# Edits to a minibinder against protease synthase and sporulation negative regulatory protein pai 1

The target is protease synthase and sporulation negative regulatory protein pai 1, from Bacillota.

Target sequence: MEKIEIKKMTVSDAELLQTISIETYRDTFGAYNSEELMRIYLDEAYEINKLMKELQNEQSEFYWAMVDGEIAGYLKLNVDQAQSEKMGDHFLEIERIYVRSAFKANGIGSTLMALAIQRAQEQQKEAIWLGVWEHNHPALRFYKKHGFSHHSEHIFYMGDDAQTDYIFVKKINGGEMNE

Starting binder: MKKEEMIKLVLDFLKDFNSDNEEKYKKFEEKLNKSDPRDIPRIVVRVFSPFLNQGQPGAILKLLQELLKIIDQ

In silico complex, binder last:
Amino acid sequence: MEKIEIKKMTVSDAELLQTISIETYRDTFGAYNSEELMRIYLDEAYEINKLMKELQNEQSEFYWAMVDGEIAGYLKLNVDQAQSEKMGDHFLEIERIYVRSAFKANGIGSTLMALAIQRAQEQQKEAIWLGVWEHNHPALRFYKKHGFSHHSEHIFYMGDDAQTDYIFVKKINGGEMNE
Amino acid sequence: MKKEEMIKLVLDFLKDFNSDNEEKYKKFEEKLNKSDPRDIPRIVVRVFSPFLNQGQPGAILKLLQELLKIIDQ
């Protein structure tokens, strides 16, 4: 039987987090981009001192999802000033929610989402938000299934090309007891 | 100059974000203007990777490709 264990990260997880984050990004983009370009991104996005700083930030929380002692995925949550956008003090952000490919279909995504909802409720947050690319159809279906809907968007322009990231929001019923 | 072209490309890429945090983006532009053009790609990633959602399919990679082309001219 599959057991999914949740483990909160500490700064001592920084090197492992770096390794897993790089693996995830390379699995998605590595086949379509030169190693030079990938190194430019990965060196800055997952720089070890940056990750250590994020792991020590009291307004951010990182969690491993573990299956039989193996890392199956991870979650990064932000509140207050740690949020990547100005959404306000009543929001919790899911900045990263990832499932390693070998562990797809093990319920890891739903488990991490349930954890995010629990943490929002425990912190008296009224809503959860996240960003998702407009063409990430599997992710869009997953978030809609969990009660997220379109709130706003950002557009990235490069000449005639435009890429849209949606901001999706889920209202937390437990946090709305004073409505 | 190449640097001016690179900065314009980065700021145009991010212009939708600028409307909500004008002071942050003004400081970012000032930082780019003081930087060696060869450092601009890494500065963009360092400052904006948290905003560009890890699930994003490579919009920043496309930007980096264009910046590198300008450097190689």

All structures and binding outcomes here are computed predictions, not measurements.

Step 1. The binder edits are Ser49 to Asn and Leu63 to Glu. Ser49, in helix 3, rests on target Ala45, and Leu63, in helix 4, on target Met158. The variant is predicted to fall far short of the parent sequence, here the starting binder. No reliable pose emerges. A carboxylate is a poor partner for methionine, though either edit could be responsible.

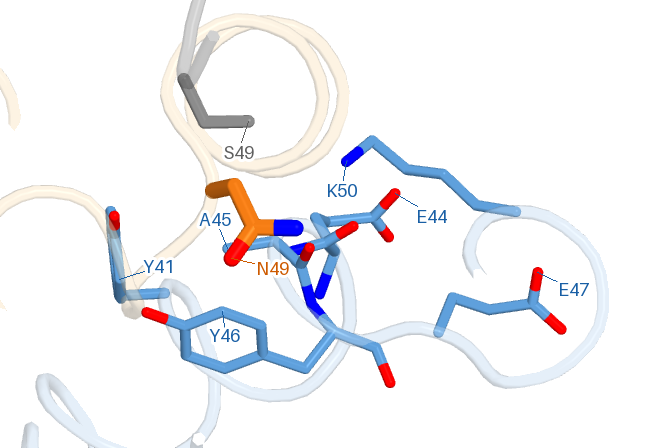
Ser49 to Asn near target Ala45 and Lys50, with the old side chain gray, the new one orange and target residues blue. The close-ups each come from a single predicted structure, whose polar contacts are dashed; a bond that most other predictions lack is treated as absent in the text.

Step 2. The edits are Phe51 to Tyr and Leu64 to Val. Phe51 grazes target Ser84, while Leu64 lies against target Leu37 and Tyr41. Of the two sequences, the parent is by far the better predicted binder. Tyr51 makes no lasting contact, and Val64 keeps only Leu37. The shorter side chain may leave this hydrophobic patch underfilled.

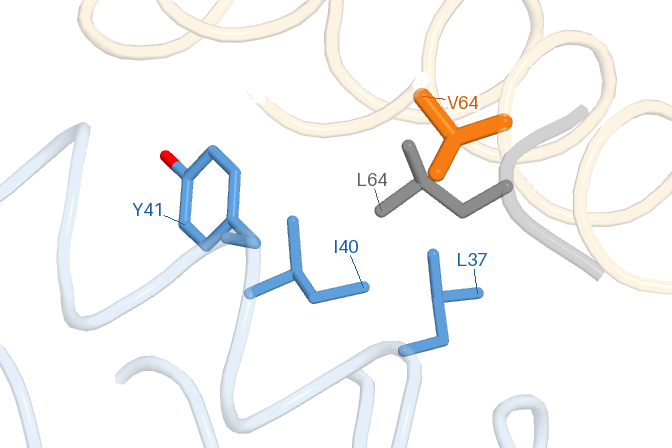
Leu64 to Val, with target Leu37, Ile40 and Tyr41.

Step 3. The binder takes Gln54 to Met and Leu64 to Tyr. Gln54 touches target Tyr46 and Arg96, and Leu64 covers target Leu37 and Tyr41. Predicted binding is sharply down, and no dependable pose is available to explain it. Together with step 2, this suggests that leucine's size and shape suit position 64, although neither step isolates it.

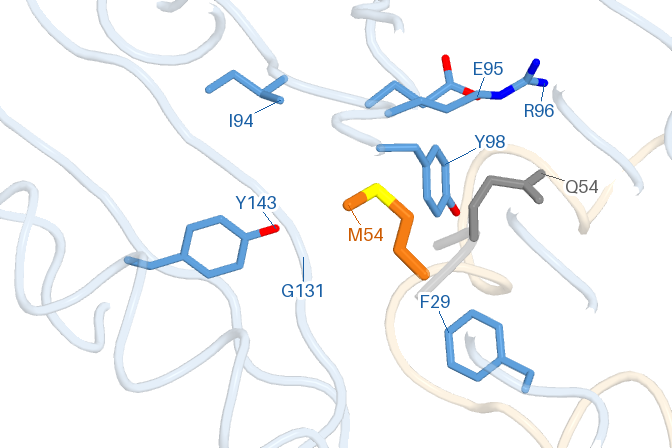
Gln54 to Met, with target Glu95, Arg96 and Tyr98.

Step 4. The edits are Leu61 to Tyr and Leu63 to Val. Leu61 nestles among target Tyr25, Phe29, Leu37 and Tyr41, and Leu63 meets target Met158. The modelled variant greatly underperforms the parent sequence. Tyr61 hydrogen-bonds to Tyr25 but gives up Phe29 and Leu37. Val63 hardly reaches Met158, and binder Lys62 loses it too. One polar bond probably cannot repay this much hydrophobic packing.

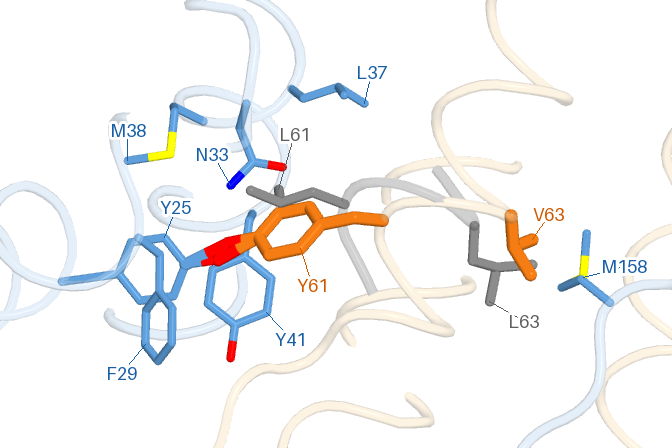
Leu61 to Tyr and Leu63 to Val, with target Tyr25, Phe29, Tyr41 and Met158.

Step 5. This step pairs Gln54 to Arg with Ile60 to Tyr. Gln54 lies against target Tyr46 and Arg96, and Ile60 against target Tyr41. The prediction plainly prefers the parent sequence. Arg54 forms salt bridges with target Glu85 and Asp165, while Tyr60 trades Tyr41 for target Phe156. Binder Gln65 loses target Asn33 and Leu37, so the new charge pairs may come at the expense of helix 4's fit elsewhere.

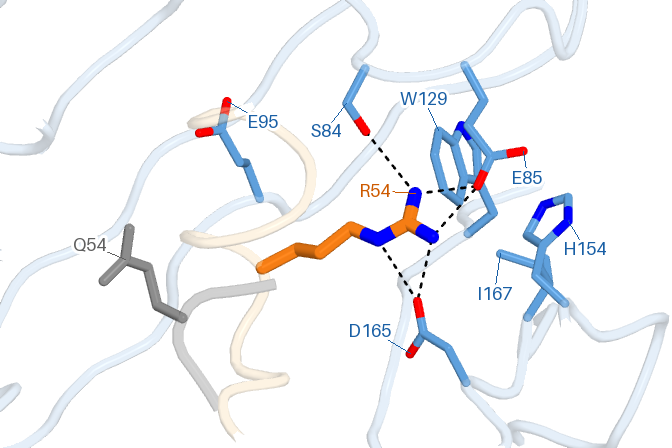
Gln54 to Arg, with target Ser84, Glu85 and Asp165.

Step 6. The edits are Ser49 to Met and Leu52 to Phe. Ser49 contacts target Ala45, and the loop residue Leu52 contacts target Phe156. Computed binding is down. Both new residues keep those partners, and Met49 adds target Lys50. However, binder Val45, Ala59 and Ile60 lose target Ala45, Gln163 and Tyr41, respectively. The added bulk may prop the surfaces apart.

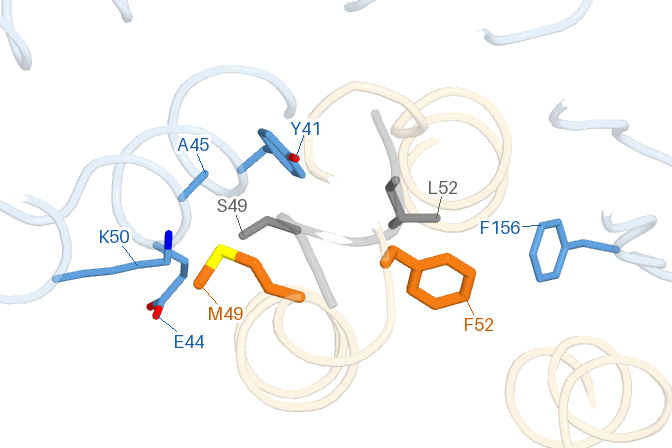
Ser49 to Met and Leu52 to Phe, with target Ala45, Lys50 and Phe156.

Step 7. The binder takes Phe13 to Lys and Leu63 to Tyr. Phe13, in helix 1, leans on target Phe156, and Leu63 on target Met158. The variant is expected to perform far below the parent sequence, and its placement is uncertain. Lysine replaces an aromatic contact with a charge, and tyrosine may fit poorly where leucine sits; their effects cannot be separated.

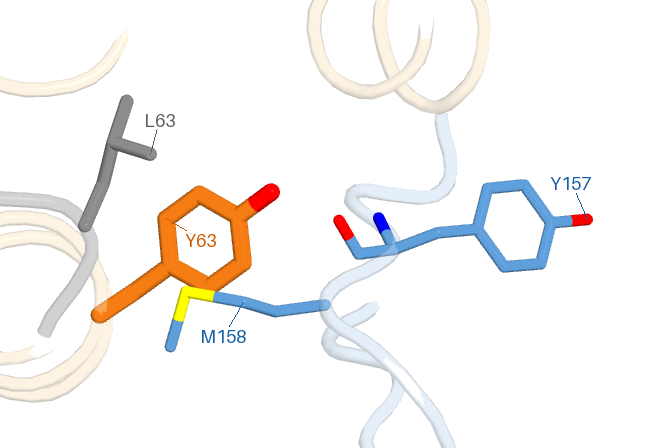
Leu63 to Tyr, with target Tyr157 and Met158.

Step 8. The edits are Lys15 to Ala and Pro41 to Phe. Lys15 touches target Tyr157, while binder Pro41, in helix 3, only brushes target Ile40. Between parent and variant, the parent is the much stronger predicted binder. The variant finds no convincing pose. A large ring replacing proline could crowd the interface or disturb the helix, but contacts offer no confirmation.

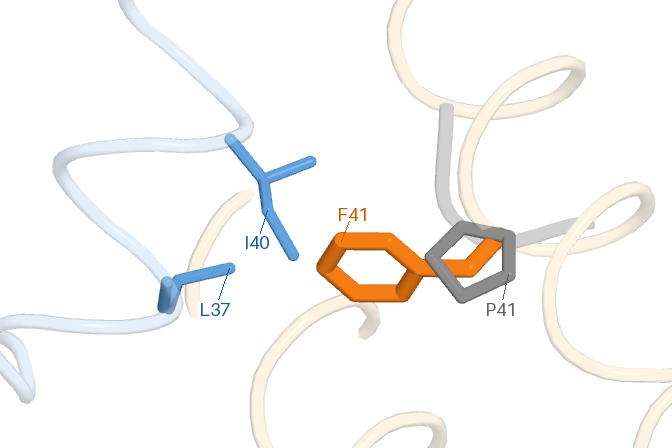
Pro41 to Phe, with target Leu37 and Ile40.

Step 9. This step combines Asn53 to Val and Gly55 to Arg. Asn53, in the loop before helix 4, sits on target Gly131, and Gly55 scarcely meets target Asn136. Predicted binding drops plainly. Val53 moves to target Tyr46, and Arg55 pairs with target Glu85 and Asp165. Meanwhile binder Ile60, Leu61 and Gln65 lose target Tyr41, Tyr25 and Asn33, respectively. As in step 5, an arginine reaching these acids may pull helix 4 out of place.

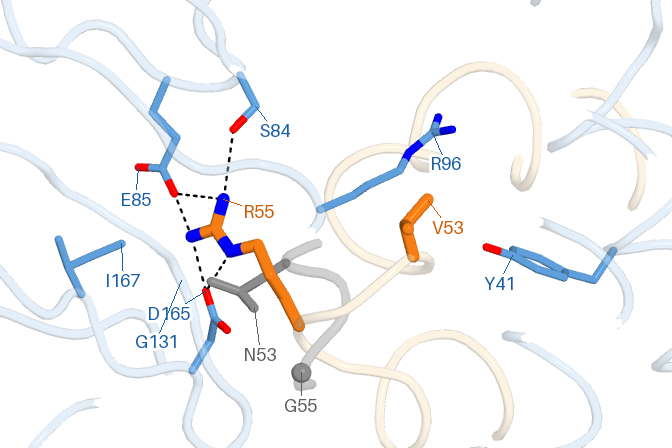
Gly55 to Arg and Asn53 to Val, with target Glu85, Gly131 and Asp165.

Step 10. The edits are Pro57 to Gln and Glu66 to Ala. Pro57 rests on target Phe29, and Glu66 on target Met158. The variant is predicted to outperform the parent sequence and replaces it. Gln57 keeps Phe29, packs against target Tyr25, and hydrogen-bonds to both Tyr25 and target Tyr41. Ala66 has only a glancing contact with Met158. An amide that engages tyrosine hydroxyls while preserving packing is the likelier benefit, though the edits are not tested apart.

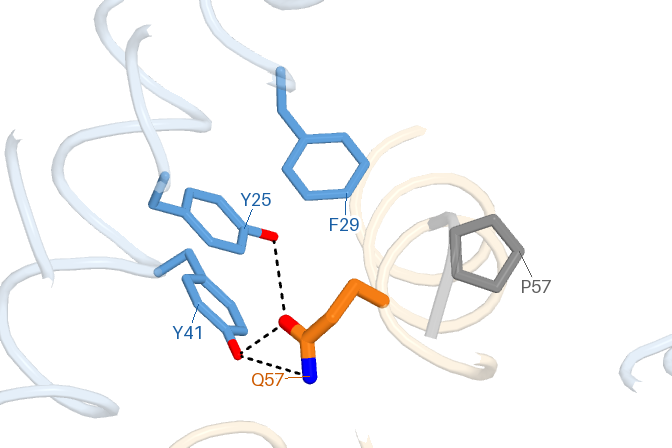
Pro57 to Gln, with target Tyr25, Phe29 and Tyr41.

Step 11. The binder takes Phe13 to Ile and Phe17 to Tyr. Both original rings, in helix 1, press on target Phe156. Of the two sequences, the parent is the better modelled binder by a wide margin. Ile13 still touches Phe156, but Tyr17 shifts to target His154 and hydrogen-bonds to target Asp165. Binder Gln57 loses its bond to target Tyr41. Weaker aromatic packing around Phe156 is a plausible cause.

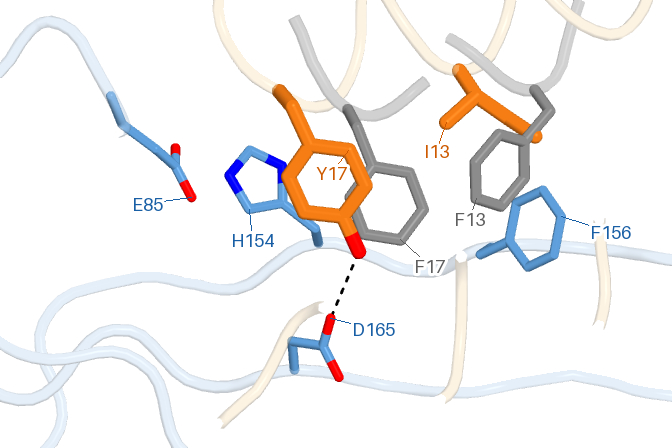
Phe17 to Tyr and Phe13 to Ile, with target His154, Phe156 and Asp165.

Step 12. The edits are Gly58 to Pro and Leu68 to Ile. Gly58 skims target Phe29 and Gln163, while Leu68 meets target Glu36, Leu37 and Ile40. Computed binding is up, and this variant becomes the parent sequence. Pro58 packs against target Phe29 and Trp133, and Ile68 keeps just the hydrophobic Leu37 and Ile40. Proline offers the aromatic rings a nonpolar surface and may stiffen the start of helix 4, though either edit could supply the gain.

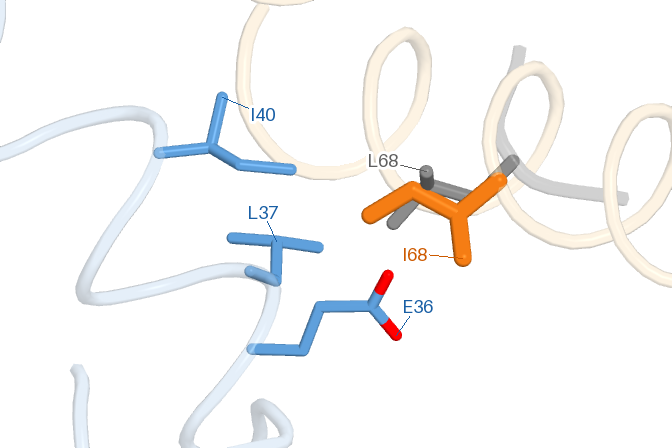
Leu68 to Ile, with target Glu36, Leu37 and Ile40.

Step 13. This step pairs Asn53 to Glu with Pro58 to Asp. Asn53 now hydrogen-bonds to target Glu85 and touches target Gly131, and Pro58 lies against target Phe29 and Trp133. The variant is predicted to trail the parent sequence by a long way, with no trustworthy pose. Glu53 would probably repel Glu85, and Asp58 would put a charge against aromatic rings.

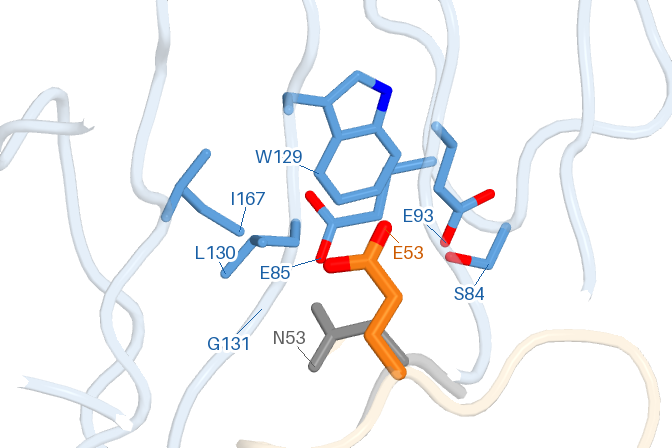
Asn53 to Glu, with target Ser84, Glu85 and Gly131.

Step 14. The edits are Gln56 to Met and Ile60 to Phe. Gln56 contacts target Phe156 and Asp165, while Ile60 by now only grazes target Tyr41. The better predicted binder is the variant, and both edits carry forward. Met56 adds target His154, Phe60 packs against Tyr41, and binder Phe17 gains a backbone hydrogen bond to His154. Both edits probably improve nonpolar packing. Tyr60 misses Tyr41 in step 5, but with a different parent and companion edit, so its hydroxyl need not be the reason.

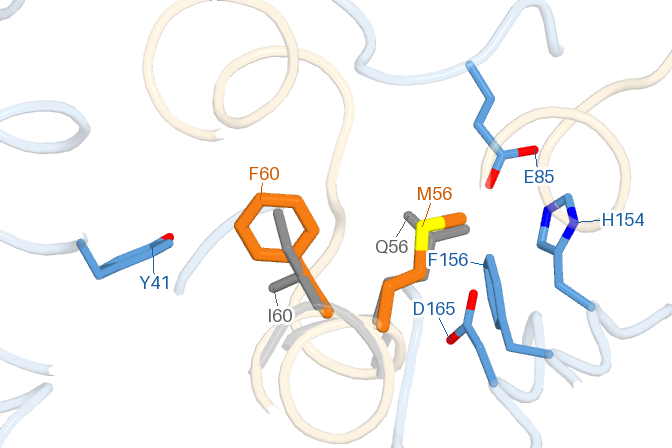
Gln56 to Met and Ile60 to Phe, with target Tyr41, His154 and Phe156.

Step 15. The binder takes Asp16 to Val and Phe17 to Tyr. Both original residues touch target Phe156; Asp16 also hydrogen-bonds to the backbone of target Tyr157, and Phe17 makes its backbone bond to target His154. Predicted binding is flat, so the parent sequence stays. Both replacements keep Phe156 but lose those bonds. Tyr17 hydrogen-bonds to target Asp165, while binder Asn53 exchanges its bonds to Asp165 and target Glu85 for one to target Ser84. Gains and losses appear to cancel.

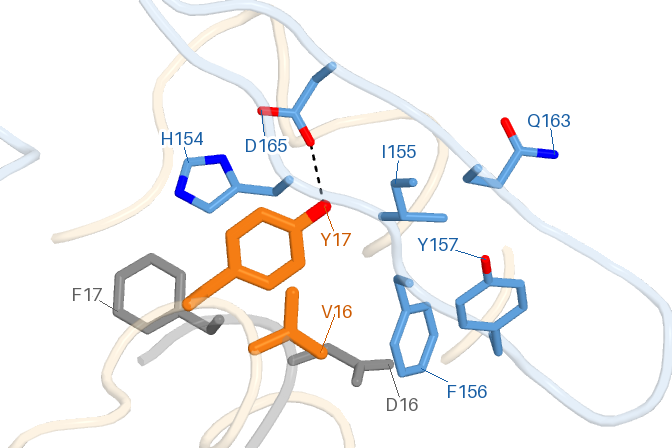
Phe17 to Tyr and Asp16 to Val, with target Phe156, Tyr157 and Asp165.

Step 16. The edits are Asp16 to Gly and Met56 to Phe. Asp16 engages target Phe156 and Tyr157, and Met56 spans target His154, Phe156 and Asp165. The modelled variant underperforms the parent sequence. Phe56 keeps the same partners, but Gly16 loses Phe156 and takes over binder Phe17's backbone bond to His154. Binder Pro58 also leaves target Phe29. Since Val16 is tolerated, glycine's flexibility and lost packing, or the rigid bulk of Phe56, seem likelier causes than the missing carboxylate.

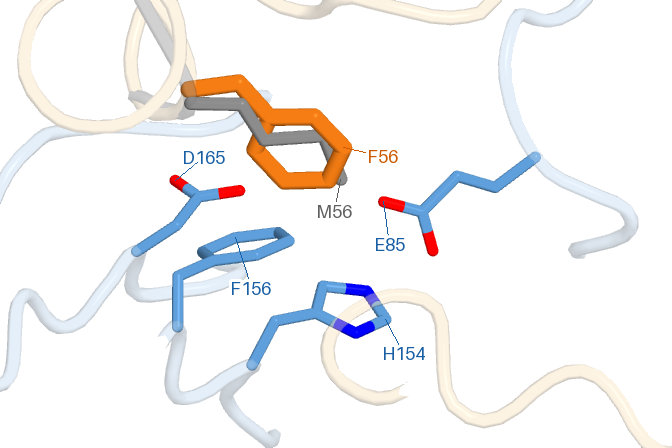
Met56 to Phe, with target His154, Phe156 and Asp165.

Step 17. This step combines Phe17 to Tyr and Ser35 to Ala. Phe17 engages target His154 and Phe156, and the loop residue Ser35 has no persistent partner. Neither sequence is the clearly better predicted binder, and the parent is retained. Tyr17 reproduces phenylalanine's contacts, and Ala35 stays unengaged. With Tyr17 tolerated twice, Phe13 to Ile becomes the main suspect in step 11, although the parent differs there.

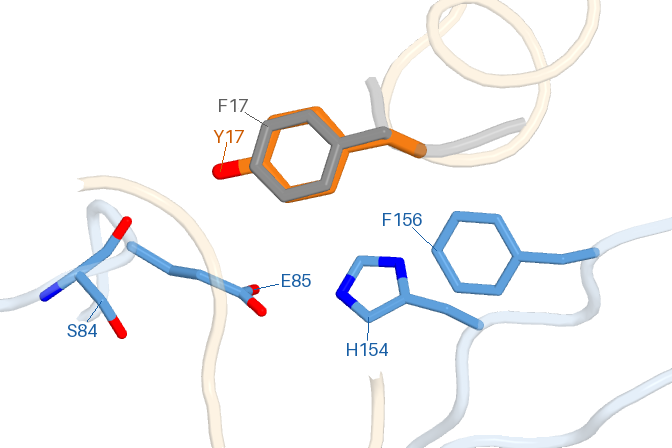
Phe17 to Tyr, with target His154 and Phe156.

Step 18. The edits are Ser49 to Glu and Asn53 to Tyr. Ser49 touches target Ala45 and hydrogen-bonds to target Lys50; Asn53 hydrogen-bonds to target Glu85 and Asp165. Expected binding falls steeply. Glu49 forms salt bridges with target Lys50 and Arg96 but also approaches target Glu54 and Glu95. Tyr53 packs against target Trp129 and His154, among others, yet makes neither of asparagine's bonds. Repulsion and lost hydrogen bonds probably outweigh the new contacts.

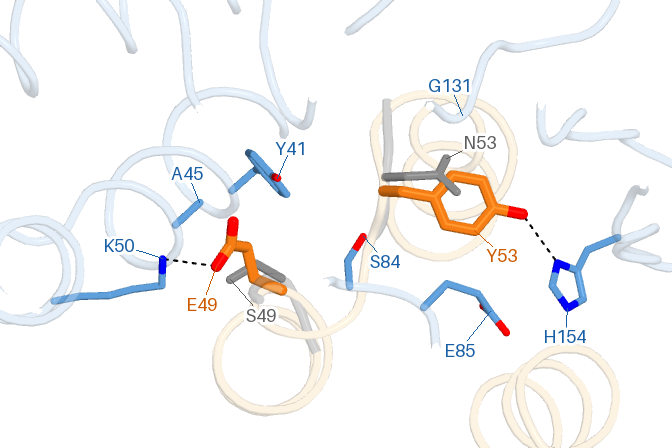
Asn53 to Tyr and Ser49 to Glu, with target Lys50, Glu85 and His154.

The best design overall comes from step 14 and is predicted to bind far better than the start, with a confidently modelled interface. It carries Gln56 to Met, Pro57 to Gln, Gly58 to Pro, Ile60 to Phe, Glu66 to Ala and Leu68 to Ile, all in helix 4.

Final binder: MKKEEMIKLVLDFLKDFNSDNEEKYKKFEEKLNKSDPRDIPRIVVRVFSPFLNQGMQPAFLKLLQALIKIIDQ

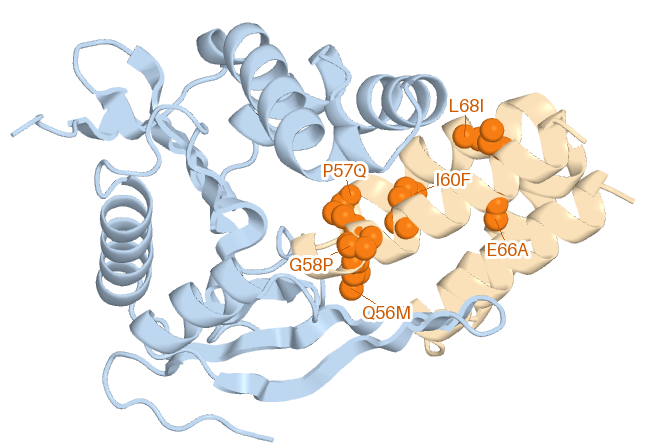
The whole final complex, with the target pale blue, the binder pale orange and side chains that differ from the start as orange spheres.

Because every step pairs two edits, preferences at single positions remain inferences. The predictions favor a helix 4 that covers the target's aromatic and aliphatic patch. Binder Pro58, Phe60, Leu61, Leu64 and Ile68 supply nonpolar surface for target Tyr25, Phe29, Leu37, Ile40, Tyr41 and Trp133, while binder Gln57 offers an amide to the two tyrosines.

Around target His154, Phe156 and Met158, they favor phenylalanine at binder position 13, phenylalanine or tyrosine at 17, methionine at 56 and leucine at 63. Small polar residues suit 49 and 53, where serine bonds to target Lys50 and asparagine to target Glu85 and Asp165. Binder Arg42 and Arg46, never edited, pair with the acidic patch of target Asp43 and Glu44.

The predictions discourage charges against hydrophobic partners, shorter or bulkier replacements for the helix 4 leucines at 61, 63 and 64, and larger side chains at 49. They also discourage arginine at 54 or 55, whose new salt bridges come with lost contacts farther along the helix.